Fitting a nanobody to an archaeal NFACT domain

The surface covered by this nanobody was a stretch of exposed strand, flanked by lysine-rich loops and parts of helices, on an archaeal NFACT RNA-binding domain-containing protein. Every structure here, and every gain, loss or lack of change, was estimated by computation rather than measured.

Target sequence: MKFREILTDRGTIIFAGRNARNNEELVKQARKEEEVFHTDAPGSPFVNIKGKVCREDLKKAAIFCAAYSKDWKKNKSDIVVHRFKGKDIYKDTGMKIGTFGVKKLKSIKVKKKDIQEFLKRWEVI

Starting nanobody: QVQLQESGGGLVQPGGSLRLSCAASGFTFSAYRMSWVRQAPGEGREWVSDIMKDGVITYYADSVKGRFTIARDNVKNTLYLLMDSLKSDDTAVYYCARGIVASSDPNVKTYWGQGTQVTVSS

In silico complex, binder last:
């Protein structure tokens, strides 16, 4: 199964996982220094920015992550998204498919209006 | 019911020291990686430190390495953060967490404490 994919105006590829198995594949291919995103709440896609990033890519990836999360489907409100590097993701024995530990993180608050705008553009295109 | 209760925060001068504690109940404490995370005013949460189940392997954010020490007592079910050489940038609410997880499964979540305020006056 292929990842969800967007291409930014600057030519940066951003992947999002579709389900637990697909998220395993996404995390496995994320390079050590690449950015990865997941909502604070469970039931989120993992999102990976390929290559080097700028501030706009970080914001877009966080919005992409929030838009396909269970948190968004349930609450339709601002969403906290965690950002971490591929090297800071780990898998302990006993963690289910699509579940990972995260050693280091930063948070980004994604506004409801930005999620709504993202979804309108995506559906039109 | 998983409960995490932080204590030991307060007001301290730059260069001062504090010891934070986190009392854990409602789960087998010794079976989990534990974390400290902080949140400065108007900012998102920032990871501070992790400690593995047996208390031997530890990890630190670059910003606190050499100044902070994470420890655990698996008999008392208590997590600690010893903070030395405090700076104004360390001002935040400090939370303990039962291992930070990211999961596709909506029933799998990170458990957080209530937080304890640390203020380093300039």
């Amino acid at each position: 199964m292929k990842f969800r994919e967007i291409l930014t105006d600057r030519g940066t590829i951003i992947f999002a996982g579709r389900n637990a198995r697909n998220n395993e594949e996404l995390v496995k291919q994320a390079r050590k220094e690449e950015e990865v995103f997941h909502t604070d709440a469970p039931g989120s896609p993992f999102v990976n920015i390929k290559g080097k990033v700028c501030r706009e890519d970080l914001k877009k990836a966080a919005i992409f992550c929030a838009a396909y999360s269970k948190d968004w489907k349930k609450n339709k409100s601002d969403i906290v998204v965690h950002r971490f590097k591929g090297k800071d993701i780990y898998k302990d024995t006993g963690m289910k498919i699509g579940t990972f530990g995260v050693k280091k993180l930063k948070s980004i608050k994604v506004k409801k209006k930005d999620i709504q705008e993202f979804l309108k553009r995506w559906e039109v295109i | 019911q998983v409960q995490l209760q932080e204590s030991g925060g307060g007001l301290v001068q730059p260069g001062g020291s504090l010891r934070l504690s986190c009392a854990a109940s409602g789960f087998t404490f010794s079976a989990y990686r534990m974390s400290w995370v902080r949140q400065a005013p108007g900012e998102g949460r920032e990871w501070v430190s992790d400690i593995m189940k047996d208390g031997v392997i530890t990890y630190y954010a670059d910003s606190v390495k050499g100044r902070f020490t994470i420890a655990r007592d698996n008999v008392k079910n208590t997590l600690y953060l010893l903070m030395d050489s405090l700076k104004s940038d360390d001002t935040a609410v400090y939370y303990c967490a039962r291992g930070i997880v990211a999961s596709s499964d909506p029933n799998v979540k990170t458990y957080w404490g209530q937080g304890t305020q640390v203020t380093v006056s300039s």

Residues are numbered sequentially along each chain, without an antibody numbering scheme. At the start, the binder's CDR3 loop made backbone hydrogen bonds from I100, A102, S103 and S104 to target V102, F100, G43 and G98, respectively. Each design was built on the best one so far, called the template, and compared with it.

The first design combined D50→L in CDR2 with I100→V and A102→N in CDR3, and was predicted to bind far more weakly. In the template, binder I100 had rested against target V102 and L105, and A102 against target H38 and F46, while D50 only grazed target K103. The variant could not be placed reliably, so its contacts offered no explanation.

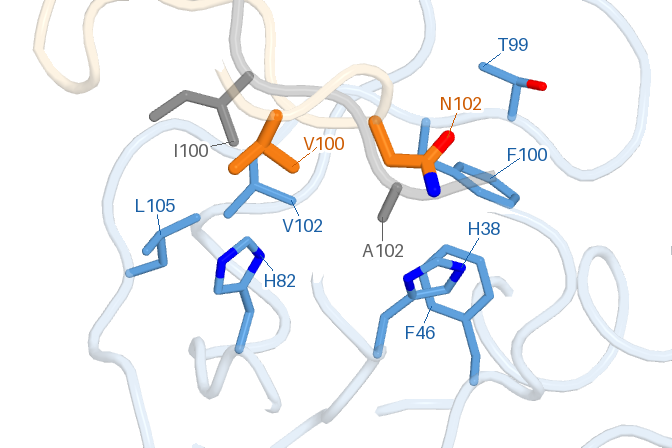
A102→N and I100→V near target H38, F46, V102 and L105, with old side chains gray, new ones orange and target residues blue. Only one of the repeated predictions is pictured each time, with dashes for its possible hydrogen bonds; the text goes by what most predictions agree on, which may be fewer bonds.

I100→Y, S103→N and P106→L, all in CDR3, were expected to hurt badly. Binder S103 had hydrogen-bonded to target H38, G43 and T99, and P106 had leaned on target G43. Larger side chains may have crowded this close fit, though no dependable pose emerged to show it.

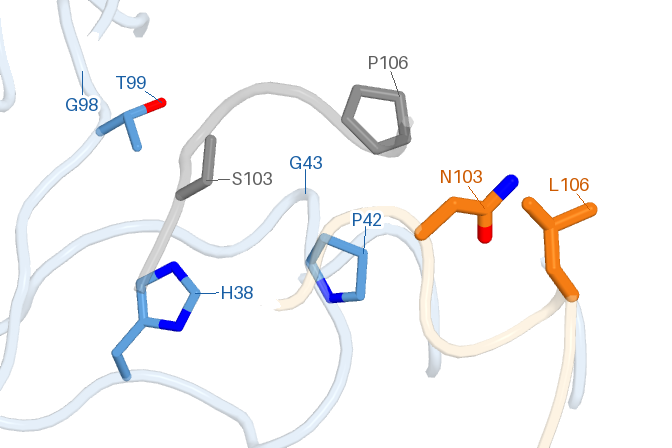
S103→N and P106→L laid onto the template's pose, near target H38, G43 and T99.

Pairing V101→H with S103→L also gave much weaker predicted binding. Binder V101 had only brushed target F100 and G101, whereas leucine at 103 removed a hydroxyl suited to bonding with target T99. That made the serine a plausible suspect, but the new pose was uncertain and neither substitution was tested alone.

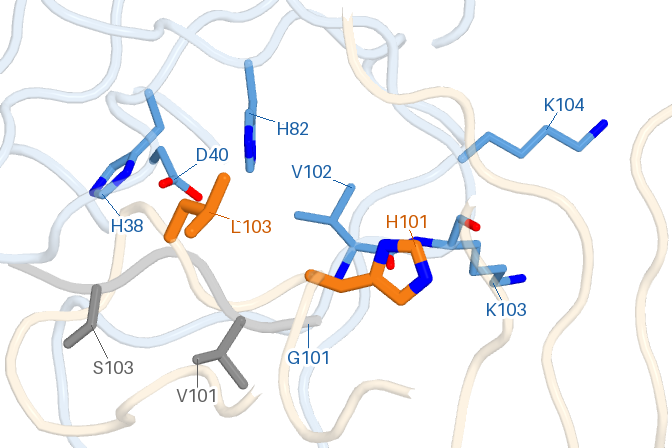
S103→L and V101→H laid onto the template's pose, near target H38, G101 and V102.

With I57→E and Y59→V in CDR2 and P106→I in CDR3, the nanobody was predicted to bind more tightly, and this became the template. Binder position 106 traded its contact with target G43 for one with K70, whose long hydrocarbon stem can suit isoleucine. Position 57 made no lasting contact before or after, and 59 shifted a faint touch from target K103 to K104. The new packing may have contributed, but the credit belonged to the set.

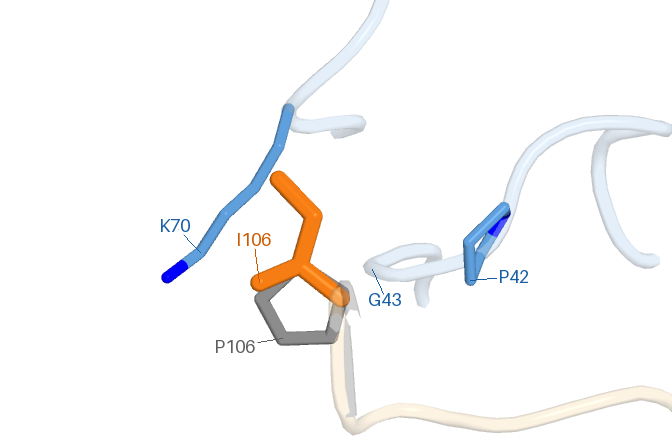
P106→I beside target P42, G43 and K70.

A102→L, S103→Q and I106→Y together were expected to hurt severely. All enlarged CDR3 side chains that already touched the target, including at its H38, T99 and K70. Crowding was a reasonable guess, although there was no trustworthy pose to check.

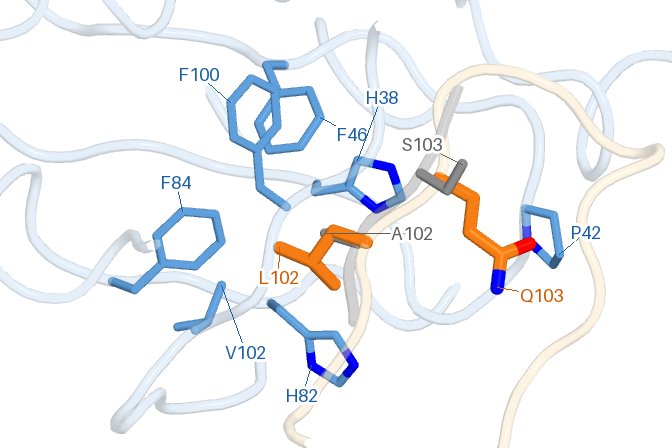
A102→L and S103→Q near target H38, F46 and F100.

Next came M52→S, V59→Y and I106→S, which were expected to help and were carried forward. The binder's restored Y59 lay against target K104, S106 kept the contact with target K70, and position 52 still had no steady partner. Elsewhere, binder K53 gained a salt bridge to target D92 and D50 settled against target K103, while binder R33 and R45 lost hydrogen bonds to target Y90 and S107. The benefit may have come from this wider adjustment.

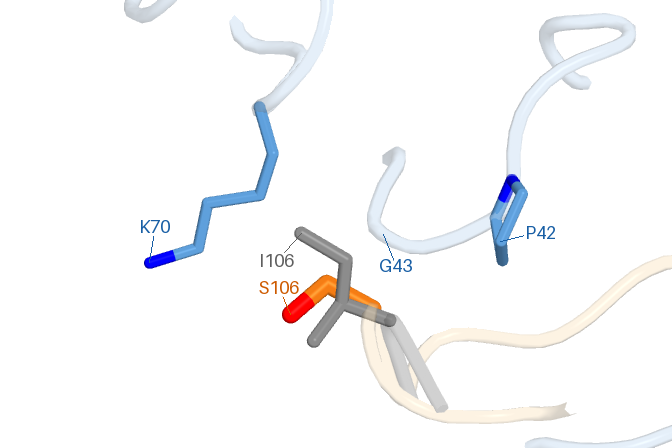
I106→S beside target P42, G43 and K70.

A design carrying D50→S, E57→H and A102→Q was predicted to bind far more weakly. Binder S50 hydrogen-bonded to the backbone of target K103, and H57 lost the glutamate's light touch on that lysine. Binder Q102 kept alanine's contacts and reached further, to target H82, F84 and V102. These contacts did not explain the loss, though fitting a polar amide among aromatic rings may have carried a cost.

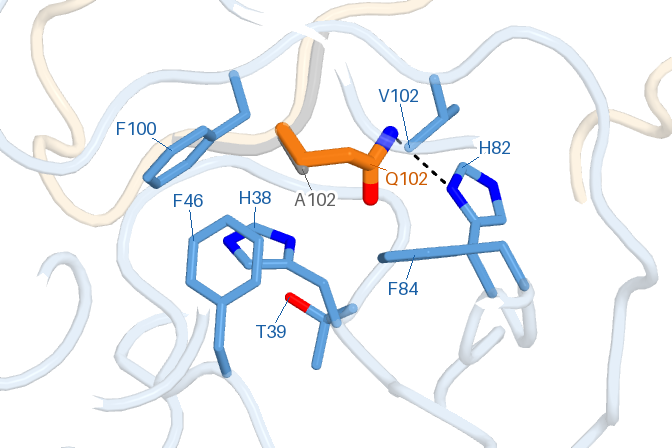
A102→Q among target H38, F46, H82 and F84.

S106→P with V108→A left predicted binding about the same, so the template stayed. The proline touched target G43 as well as K70, and binder position 108 remained at the fringe, near target P42. Both CDR3 positions seemed to tolerate modest changes.

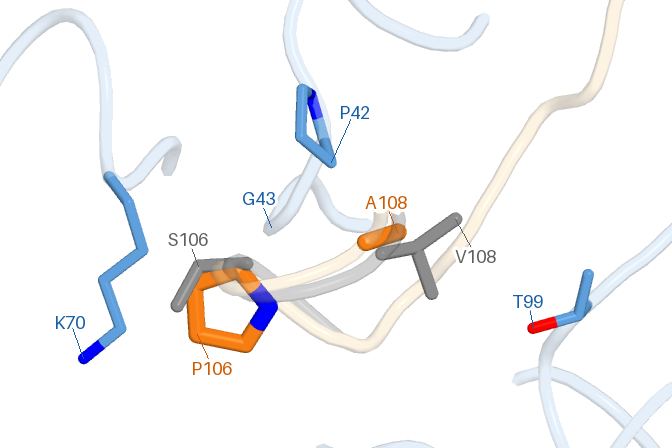
S106→P and V108→A near target P42, G43, K70 and T99.

R33→S in CDR1 and K53→Y in CDR2 were expected to hurt greatly. Binder S33 still met target Y90 and hydrogen-bonded to D92, but Y53 exchanged the salt bridge with target D92 for packing against T93. Binder W47 also lost contact with target L105. Removing positive charge near the aspartate was a plausible cause.

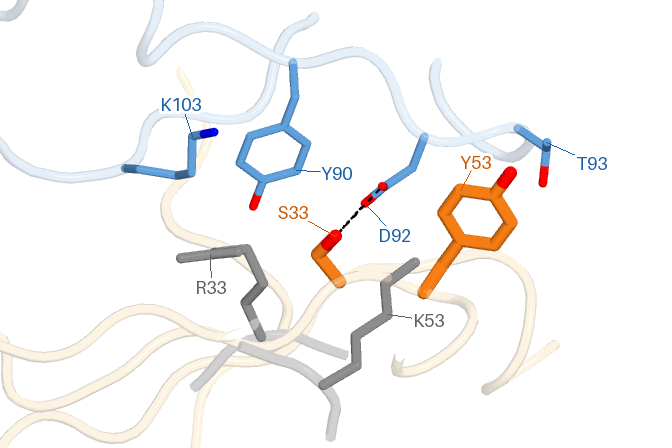
R33→S and K53→Y near target Y90, D92 and T93.

Much weaker binding was also predicted for R33→K with D50→E. Both kept their charge, yet binder K33 held on to target Y90 without packing against K103, and E50 only skimmed those residues. The salt bridge from binder K53 to target D92 disappeared too, suggesting that side-chain shape mattered here along with charge.

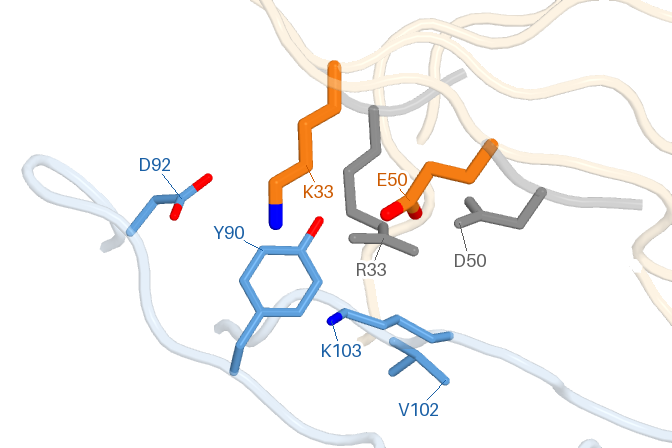
R33→K and D50→E near target Y90, D92 and K103.

The combination of R33→I, A102→H and S104→Q was expected to hurt heavily. Binder S104 had nestled against target A20 and G98 and hydrogen-bonded to N23. With no reliable pose, the effect of replacing it could not be separated from that of losing the arginine or enlarging the alanine.

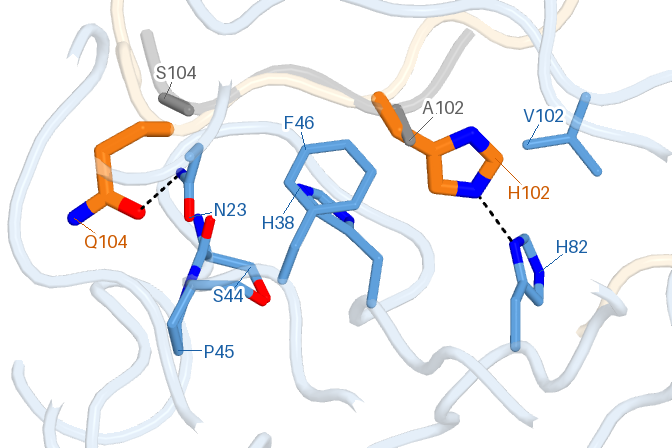
S104→Q and A102→H near target N23, H38 and F46.

With A102→T and S106→Y, the design was predicted to bind much more weakly. Threonine added a branch where alanine had met target H38 and F46, and tyrosine added a ring where serine had met target K70. Either might have disturbed the loop, but the model settled on no convincing placement.

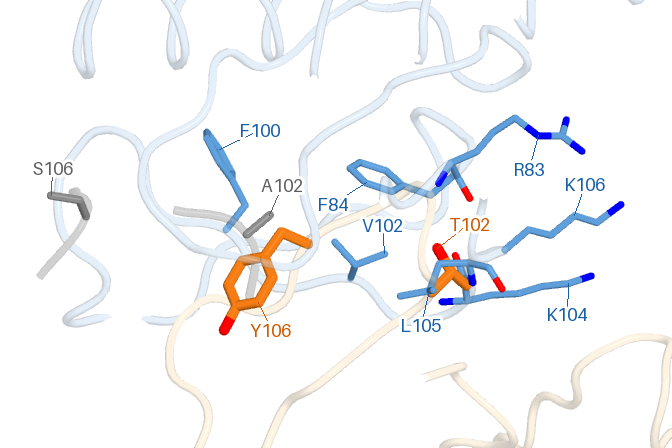
S106→Y and A102→T laid onto the template's pose, with target F84, F100 and V102.

K53→R, A102→N and S106→F were likewise expected to do considerable harm. Arginine preserved the charge that had paired with target D92, while the other substitutions again added bulk to CDR3. The pose was too uncertain to reveal which contacts survived.

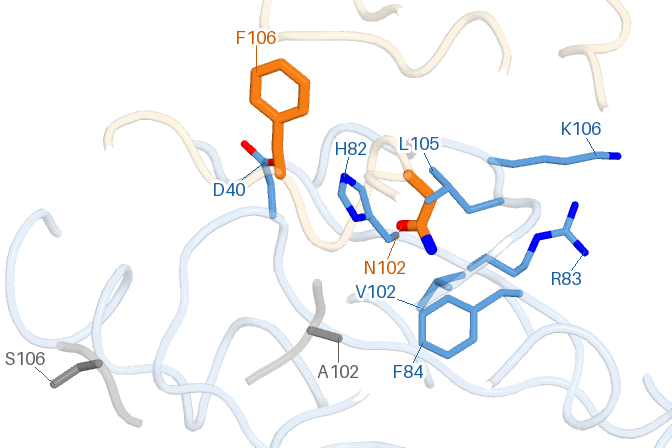
A102→N and S106→F laid onto the template's pose, with target H82, F84 and V102.

The design with D50→Y and S104→V was predicted to bind far more tightly and became the template. Binder V104 gave up serine's side-chain hydrogen bonds but kept the backbone bond to target G98, and it packed against target N23 and F46 as well as A20 and G98. A compact hydrophobic group appeared to suit that hollow. Binder Y50 lay against target K103, which left its packing with binder R33 and formed a salt bridge with E57, while R33 gained one with target D92. Better packing and charge pairing could both have contributed, since neither substitution was isolated.

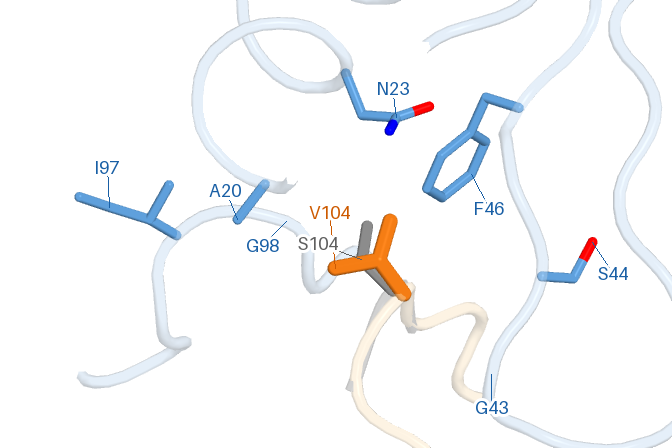
S104→V among target A20, N23, F46 and G98.

R33→L, K53→H and A102→F were expected to hurt by a wide margin. Binder F102 reached target H82, F84 and V102 in addition to alanine's partners, but the nanobody shifted. Its positions 33 and 53 lost their salt bridges to target D92 and moved toward target K104. In the framework, R45 lost its salt bridge to target D40, and W47 its packing against target K104 and L105. The added local packing apparently could not make up for these losses.

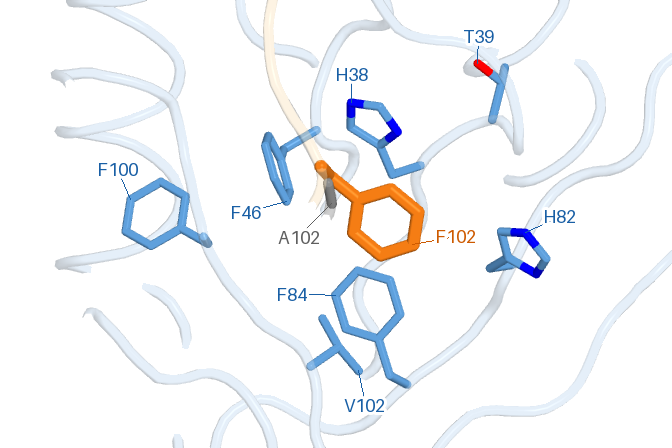
A102→F among target H38, F46, H82 and F84.

The best design overall carried D50→Y, M52→S, I57→E, S104→V and P106→S. It had a confidently modelled interface and was predicted to bind far more tightly than the start.

Final nanobody: QVQLQESGGGLVQPGGSLRLSCAASGFTFSAYRMSWVRQAPGEGREWVSYISKDGVETYYADSVKGRFTIARDNVKNTLYLLMDSLKSDDTAVYYCARGIVASVDSNVKTYWGQGTQVTVSS

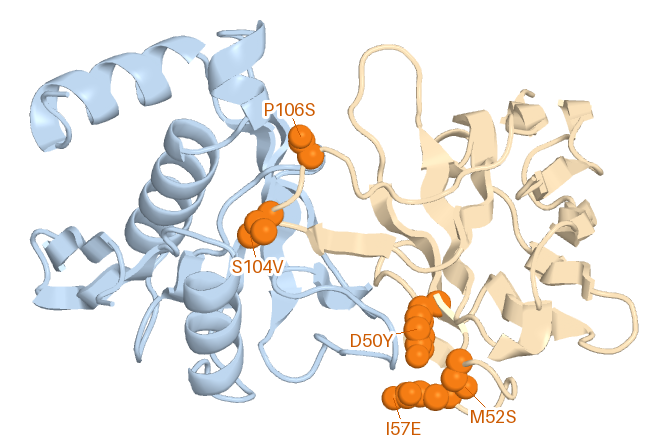
The whole final complex, with the target pale blue, the binder pale orange and side chains that differ from the start as orange spheres.

For this target, the predictions favored a CDR3 that bonded backbone to backbone with the exposed strand and its neighboring loops. Its side chains were a hydrophobic I100 against target L105, a small A102 against target H38 and F46, a small polar S103 at target T99, a compact nonpolar V104 near target A20 and F46, and an acidic D105 opposite target K96. Around that core, they favored binder R33 and K53 at target D92, binder R45 at target D40 and binder E57 at target K103, with the aromatic W47, Y50 and Y59 covering target K103 to L105.

The changes to avoid were enlarging binder A102 or S103 and replacing R33 or K53. Every design that did so was predicted to bind far more weakly, even when it gained contacts, although each carried more than one substitution.